# A nanobody against a phage nucleoside deoxyribosyltransferase

The target is the nucleoside deoxyribosyltransferase of Mycobacterium virus Wildcat.

Target sequence: MVVYMKTYIAGPMSGIPEYNHPAFNAMAKRLRDVGIDVLNPAEIDAADPHDMPVQPWEFYLRRDLELVAREVDRMVMLPGWRESKGARLEHHVGKALKMEIVYPSRFEEWFEEQQKKAYQYA

Starting nanobody, numbered sequentially along its chain: EVQLVESGGGVVQPGGSLRLSCVASRITVSSSSMAWYRQTPGNQRDWLATIMRSGLTAYADSVKGRFTVSRDNAKNTVYLQMNSLRPEDTALYYCRDEAGQYWGQGTLVTVSS

Co-folded model of the target and the binder:
């Protein structure tokens, strides 16, 4: 039986073209392809019809930290996360809450494990 | 056992609108993350939209501004309002209970002139 774990994607956005949304969205698709429920901050930012003007960085940080603390069970760190102030804060919260945290060096091995789990229950 | 029953699919002209419904039994839709996906032949299911337990919503870039996910807790039902439909929206649409990992059987939407 596969344990349900809501998985958050953390990584750098500022200073990268398109706020690095292509990398976030690619990881979200990869996770969903193996049946994982994903909380992807790039999808929230893009989808909110009432978020008309660009907000200060603290607005998004408050929203995302609240979601991480209240709803998230696992965190996937994108390459470059160590250079991102927001991702480091989210990582610190995830460590303090004893979440499962998946680092870029483990992606290939970890995804193979997830695919085996999904196949065993198909 | 949990059942999710989608309905509201049909044939509509480009630019038209449809509202899909997903009626749940043996789960409470407000206690789970509920999502809509779609699938075209020969492809995997694509995520479209999610409504979380809190009521917060998220959308794929391909549908933002055109599709709206919502729920009616009294009817234990999740909706997908689809506006400004395009031929590429033609697909089998599925509702999913993310926490329980249950799928409905789908409802067909065809956008054609």
């Amino acid at each position: 039986m596969v344990v349900y774990m809501k998985t958050y994607i953390a990584g750098p956005m500022s200073g990268i073209p398109e706020y690095n949304h292509p990398a976030f969205n690619a990881m979200a698709k990869r996770l969903r392809d193996v049946g994982i429920d994903v909380l992807n901050p790039a999808e929230i930012d893009a989808a909110d019809p009432h978020d008309m003007p660009v907000q200060p960085w603290e607005f998004y940080l408050r929203r995302d930290l609240e979601l991480v603390a209240r709803e998230v069970d696992r965190m996937v760190m994108l390459p470059g996360w160590r250079e991102s102030k927001g991702a480091r804060l989210e990582h610190h919260v995830g460590k303090a809450l004893k979440m499962e945290i998946v680092y870029p060096s483990r992606f290939e091995e970890w995804f193979e494990e997830q695919q085996k789990k999904a196949y065993q229950y198909a | 056992e949990v059942q999710l029953v989608e309905s509201g699919g049909g044939v509509v002209q480009p630019g038209g609108s449809l509202r899909l419904s997903c009626v749940a039994s043996r789960i409470t839709v407000s206690s789970s993350s509920m999502a809509w996906y779609r699938q075209t032949p020969g492809n995997q299911r694509d995520w479209l939209a999610t409504i979380m337990r809190s009521g917060l919503t998220a959308y794929a870039d391909s549908v933002k501004g055109r599709f709206t996910v919502s729920r009616d807790n009294a009817k234990n039902t999740v909706y997908l309002q689809m506006n400004s439909l395009r031929p590429e929206d033609t697909a089998l649409y599925y509702c999913r209970d993310e926490a329980g990992q249950y799928w409905g059987q789908g409802t067909l939407v065809t956008v054609s002139s």

All structures and binding effects here are model predictions, and experiments might show something different.

## CDR loops facing target residues V2, Y4, D37 and E71

Think of Q101N, in the binder's CDR3, as a large downgrade to predicted binding. Q101 only grazes the target's V2 and Y4, yet with the same amide on a shorter side chain the nanobody can no longer be placed reliably. Such faint contacts do not explain the loss. The starting design remains the incumbent, the best so far.

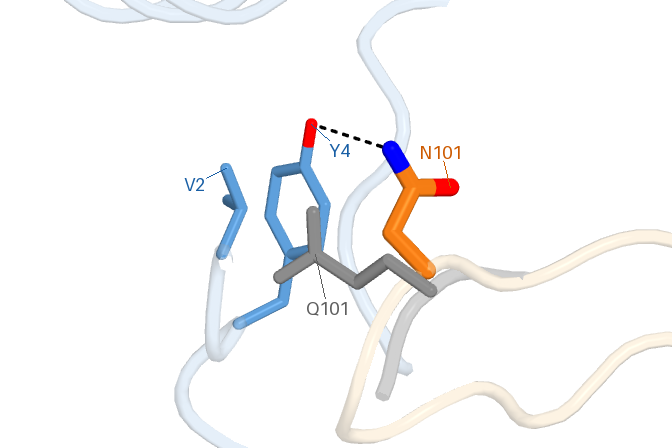
Q101N beside the target's V2 and Y4, with the old side chain in gray, the new in orange and target residues in blue. Dashes in these pictures mark polar contacts in a single prediction; some don't hold up in repeat predictions, and the text doesn't count them.

With R53Y, in CDR2, the modelled association deteriorates sharply. R53 brushes the target's E71, whereas the tyrosine mutant has no dependable pose. A flexible positive side chain may suit this acidic neighbor better than a neutral ring.

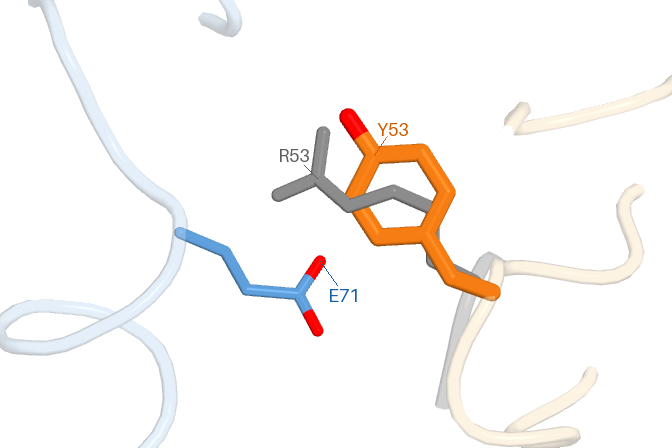
R53Y near the target's E71, with the mutant laid onto the incumbent's pose.

In essence, A99F in CDR3 pushes predicted binding far downward. The alanine's methyl group rests against the target's Y4. Phenylalanine could in principle stack on that ring, but the mutant finds no convincing position, perhaps because there is room only for something small.

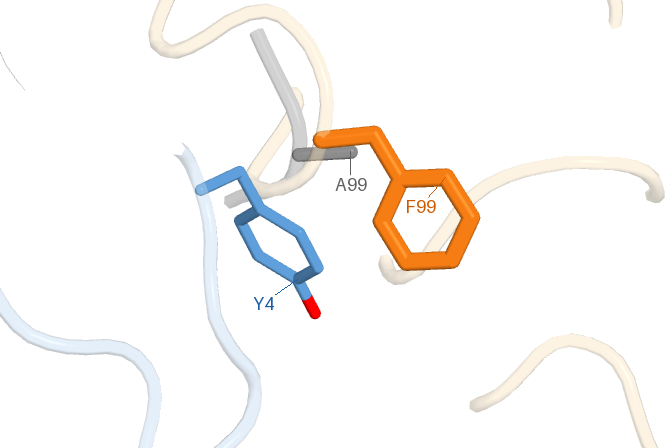
A99F next to the target's Y4.

The CDR3 pair E98R/Q101L amounts to a severe downgrade in computed binding. The binder's E98 lies against the target's D37, two negative charges together, so arginine looks like a natural remedy. Leucine meanwhile removes the amide near the target's V2 and Y4. No trustworthy complex emerges, and neither replacement can be blamed alone.

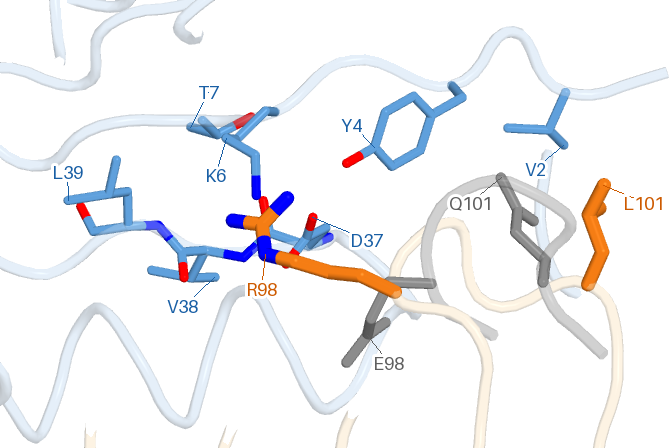
E98R/Q101L laid onto the incumbent's pose, near target residues including V2, Y4, K6 and D37.

## CDR2 along target residues 43 to 47

With Y59L, the association is predicted to improve. Y59 leans on the target's A47, while leucine lies against D45 and forms a backbone-to-backbone hydrogen bond with E43. Dropping the ring may let the main chains approach more closely.

The rest of CDR2 gains as well: R53 hydrogen-bonds to the backbone of the target's R70, the S54 backbone bonds to its E71, and L56 meets its R63. Although the binder's R96 loses its bond to the target's G35 backbone, this mutant becomes the incumbent.

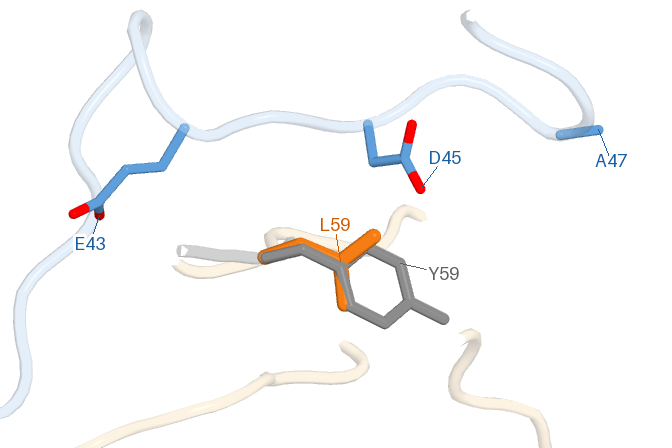
Y59L beside the target's E43, D45 and A47.

In effect, A58R drives expected binding steeply downward. The binder's A58 sits against the target's E43, which might seem to invite a salt bridge, but the arginine mutant's placement is uncertain. A long side chain plausibly cannot fit where the two chains run so close.

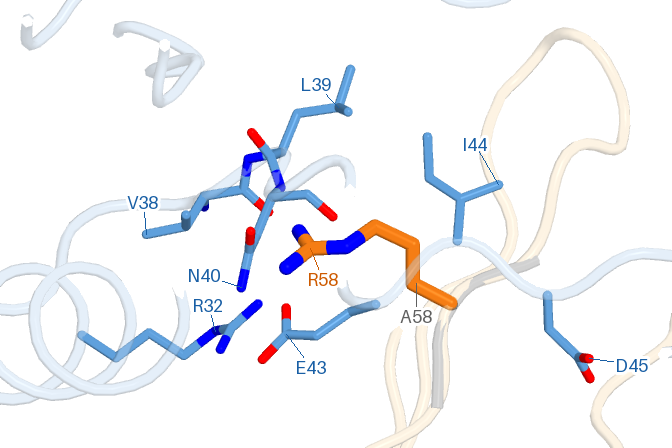
A58R laid onto the incumbent's pose, among target residues including R32, L39, E43 and I44.

Think of L56I/T57R as an upgrade to predicted binding. Isoleucine 56 keeps the leucine's hydrophobic contact with the target's L67 but lets go of R63. Arginine 57 retains the threonine's backbone hydrogen bond with the target's D45, and the binder's R53 stops resting on the target's E71.

Positive charge may suit this acidic stretch, but no new contact accounts for the gain, and the credit cannot be divided. Both replacements join Y59L in the incumbent.

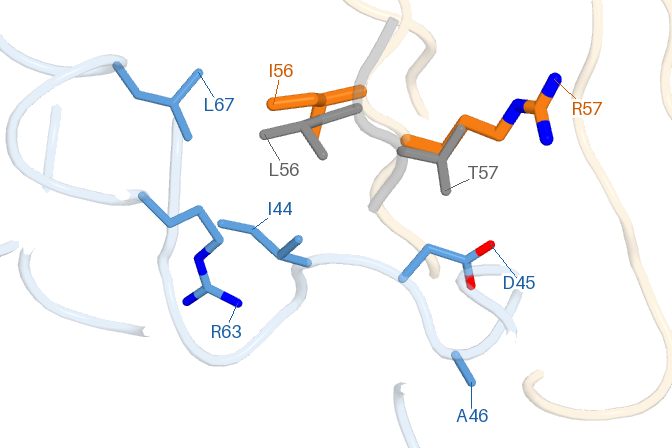
L56I/T57R near the target's I44, D45, R63 and L67.

## CDR1 and CDR3 around the target's K6 and D37

With S33R, in CDR1, the modelled association deteriorates. S33 hydrogen-bonds to the target's K6 and D37. Arginine instead reaches the target's E71, making a salt bridge and a bond to its backbone, but presses its positive charge against K6. The binder's R53 also engages E71 more closely.

In exchange, the binder gives up the hydrogen bonds from S54 to the target's E71 and from Q101 to its V2 backbone, along with the contact between E98 and its D37. The new salt bridges apparently do not repay the disturbance.

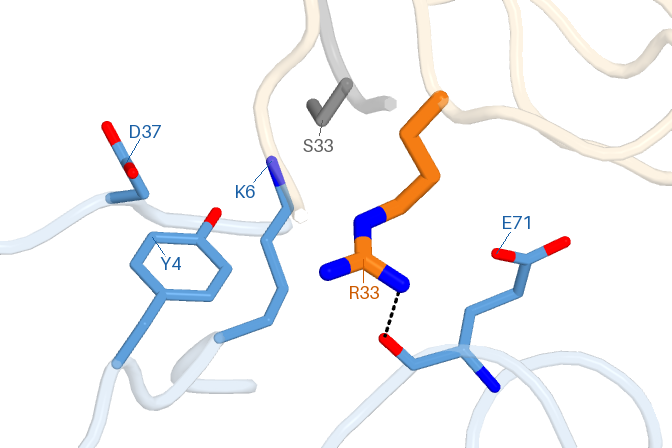
S33R among the target's Y4, K6, D37 and E71.

Basically, S33K also pushes predicted binding downward. Lysine trades the serine's hydrogen bonds for a salt bridge with the target's D37. The binder's R53 pairs with the target's E71, and its M52 and A58 meet the target's I44, but S54 and Q101 lose the same bonds as before. A long side chain here seems to unsettle the neighboring loops.

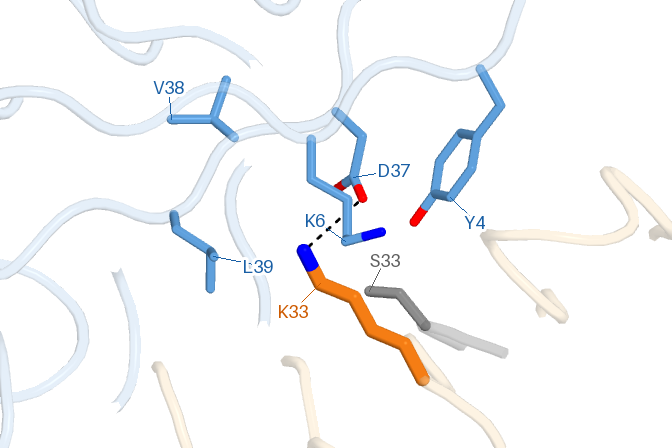
S33K near the target's K6, D37 and L39.

E98F is best read as a major downgrade to computed binding. Phenylalanine removes the like-charge pairing with the target's D37 and lies against both D37 and Y4. However, the binder's A99 loses its own contact with Y4, and S33 its bond to D37. The ring may displace a better arrangement than it creates, so the incumbent keeps E98.

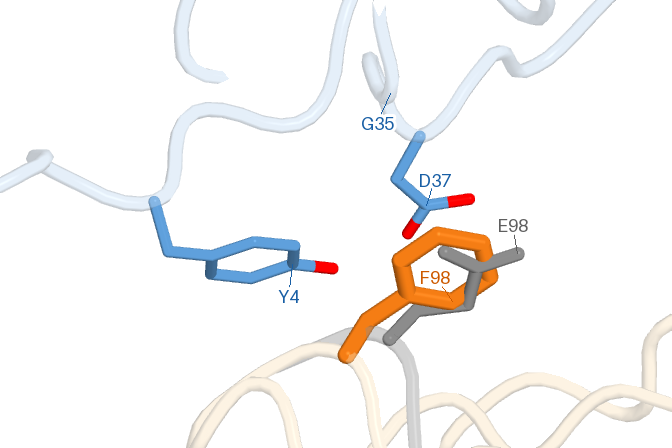
E98F beside the target's Y4, G35 and D37.

## Binder positions 57 and 33

With R57K, the predicted association holds. Lysine preserves both the positive charge and the backbone hydrogen bond with the target's D45, which suggests that arginine's guanidinium group has no special role. Without a gain, the incumbent retains R57.

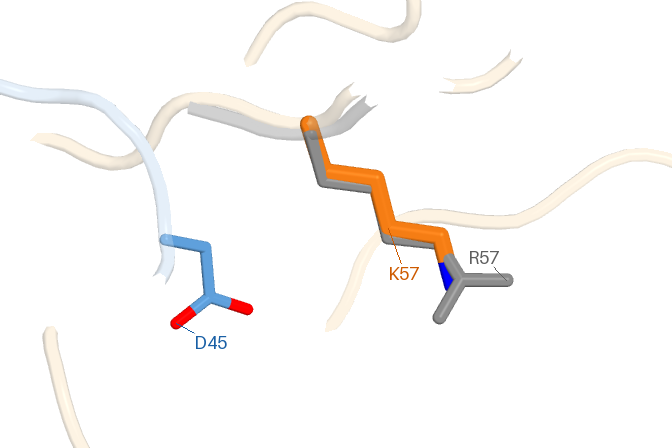
R57K next to the target's D45.

In essence, S33T moves modelled binding downward. Threonine keeps the hydrogen bond to the target's K6 but not the one to D37, while the binder's A58 gains contact with the target's I44. Even one extra methyl group may be awkward in this polar spot.

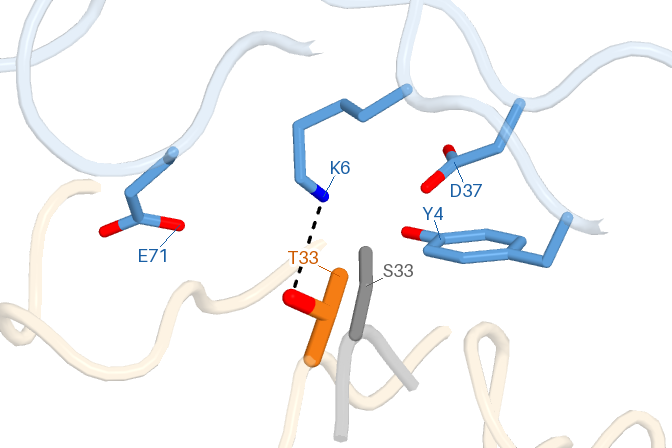
S33T near the target's Y4, K6, D37 and E71.

Think of S33G as a neutral replacement for predicted binding. Glycine gives up the serine's bonds to the target's K6 and D37 and makes no lasting contact of its own. Those bonds therefore seem dispensable, and the losses with arginine, lysine and threonine more likely reflect added bulk. The incumbent keeps serine.

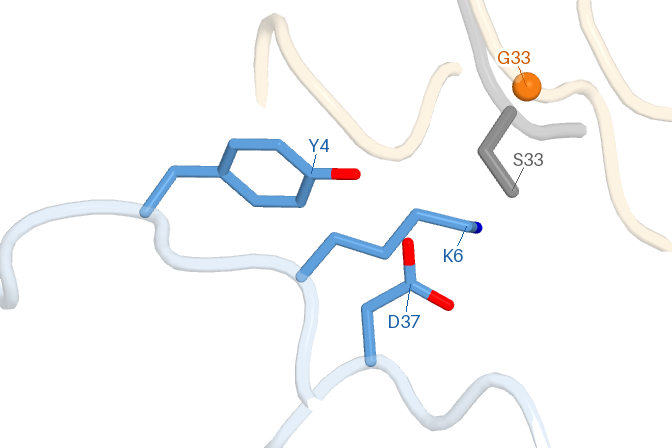
S33G facing the target's Y4, K6 and D37.

## The pairing of CDR2 with the target's main chain

With R57I/L59K, the computed association weakens. Both positions lose their backbone hydrogen bonds, 57 with the target's D45 and 59 with its E43. Isoleucine merely skims the target's I44 and A47, and lysine settles on A47. Farther off, the binder's S33 and Q101 lose their bonds to the target's D37 and V2. Side chains can evidently influence main-chain pairing, though either replacement could be responsible.

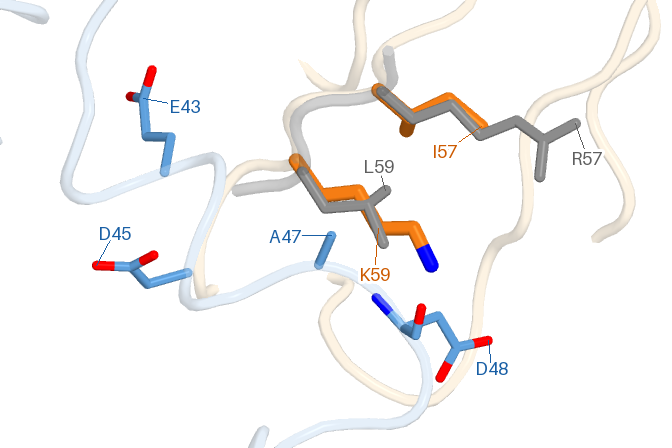
R57I/L59K along the target's E43, D45, A47 and D48.

In effect, L59H pushes expected binding downward. Histidine maintains the backbone bond with the target's E43 and hydrogen-bonds to D45, where leucine simply rested against it. An extra polar bond on paper need not help: it competes with water, and a flat ring may fit less well here.

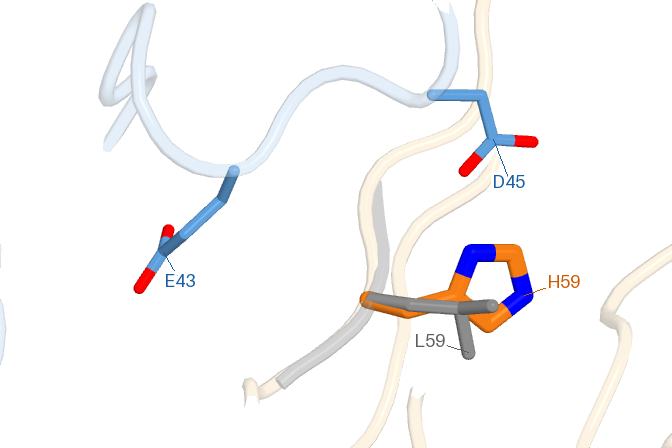
L59H beside the target's E43 and D45.

L59R counts as neutral for predicted binding. Arginine keeps the backbone bond with the target's E43, but loses the leucine's contact with D45 and forms no salt bridge there. Elsewhere the binder's R53 gains a salt bridge with the target's E71, while S33 loses its bond to the target's D37. A flexible charged side chain is apparently tolerated, but does not displace the incumbent.

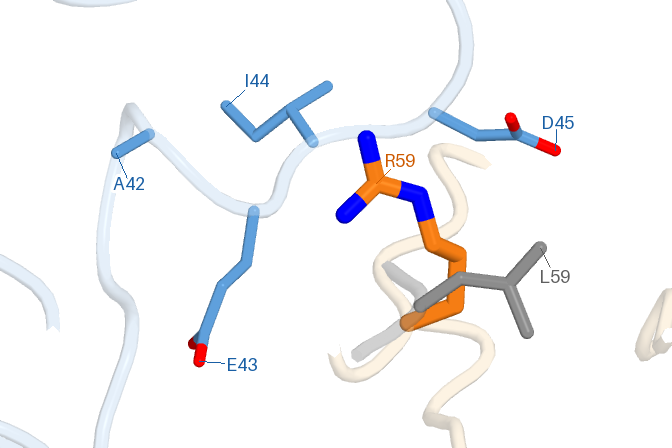
L59R near the target's A42, E43, I44 and D45.

With L59I, the modelled association improves. Isoleucine preserves the backbone bond with the target's E43 and shifts from D45 onto A46 and A47, whose methyl groups are better partners for a hydrocarbon. The binder's M52 and A58 also close onto the target's I44, while S33 releases the target's D37. Branching next to the backbone favors an extended chain, which may help seat CDR2. This mutant becomes the incumbent.

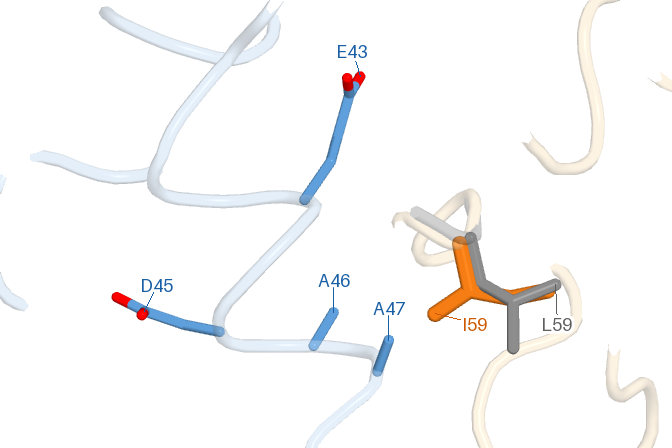
L59I beside the target's E43, D45, A46 and A47.

Basically, I59F sends predicted binding far downward. The backbone bond with the target's E43 survives, but the ring lies on D45 instead of A46 and A47. The binder's A58 parts from the target's I44, and a new hydrogen bond from the binder's D61 to the target's N25 does not compensate. Together with tyrosine and histidine, this suggests that rings suit position 59 poorly.

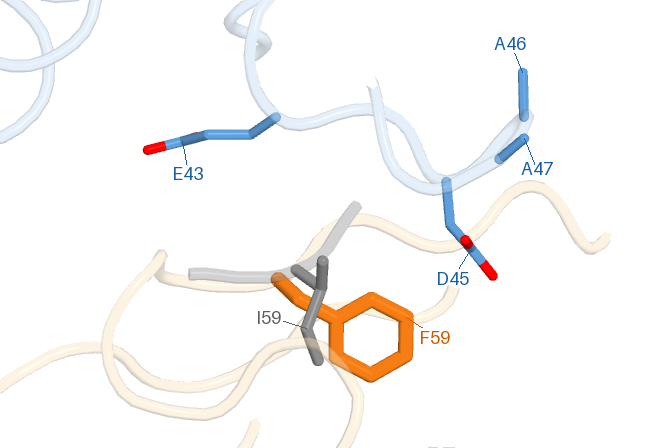
I59F against the target's E43, D45, A46 and A47.

## CDR3 opposite the target's Y4 and D37

Think of E98Y as a large downgrade to computed binding. Like phenylalanine, tyrosine removes the charge beside the target's D37, lies on Y4 and D37, and costs the binder's A99 its contact with Y4. The binder's Q101 also loses its bond to the target's V2 backbone, although its D61 gains one to the target's N25. The hydroxyl offers no rescue, so the ring itself is the likely problem.

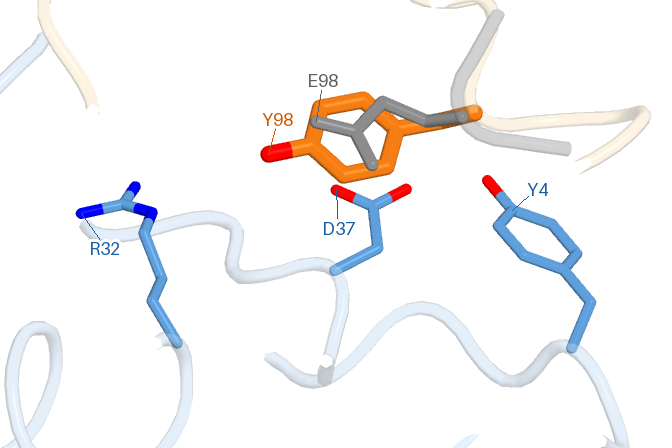
E98Y near the target's Y4, R32 and D37.

## The interface as a whole

The best design carries L56I/T57R/Y59I, all in CDR2. It is predicted to bind far better than the starting nanobody, and its interface is modelled with confidence.

Final sequence: EVQLVESGGGVVQPGGSLRLSCVASRITVSSSSMAWYRQTPGNQRDWLATIMRSGIRAIADSVKGRFTVSRDNAKNTVYLQMNSLRPEDTALYYCRDEAGQYWGQGTLVTVSS

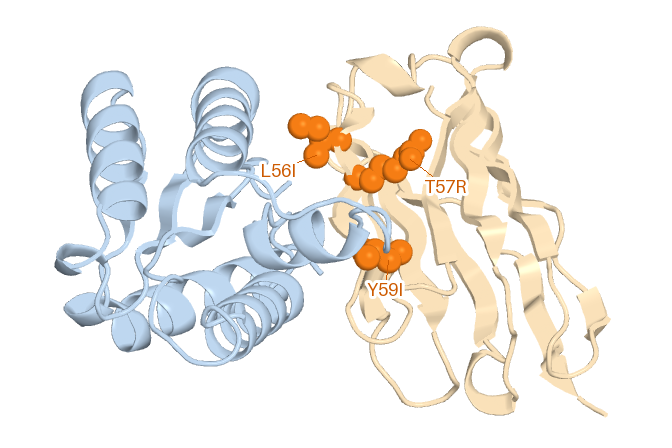
The final complex, with the target in pale blue, the binder in pale orange and side chains that differ from the start as orange spheres.

The predictions favor an interface carried largely by CDR2. The binder's M52 and I56 cover the target's hydrophobic I44 and L67, with M52 also reaching L39, while R53 and S54 supply polar contacts to the target's R70 and E71. From the framework, W47 rests on the target's R32 and E43, and K64 on its A46.

Binder position 59 does best with a branched aliphatic side chain, especially isoleucine, which covers the target's A46 and A47 while its backbone pairs with E43. Position 58 prefers alanine to arginine, and position 57 accepts arginine or lysine. Position 33 should stay as small as serine or glycine. In CDR3, the predictions favor keeping A99 against the target's Y4, Q101 bonded to its V2 backbone, and E98 despite the nearby negative charge of its D37.

They disfavor rings at binder positions 53, 59, 98 and 99, and long positive side chains at 33 and 58. On this target, a close fit that leaves neighboring contacts intact appears to be worth more than an added salt bridge or side-chain hydrogen bond.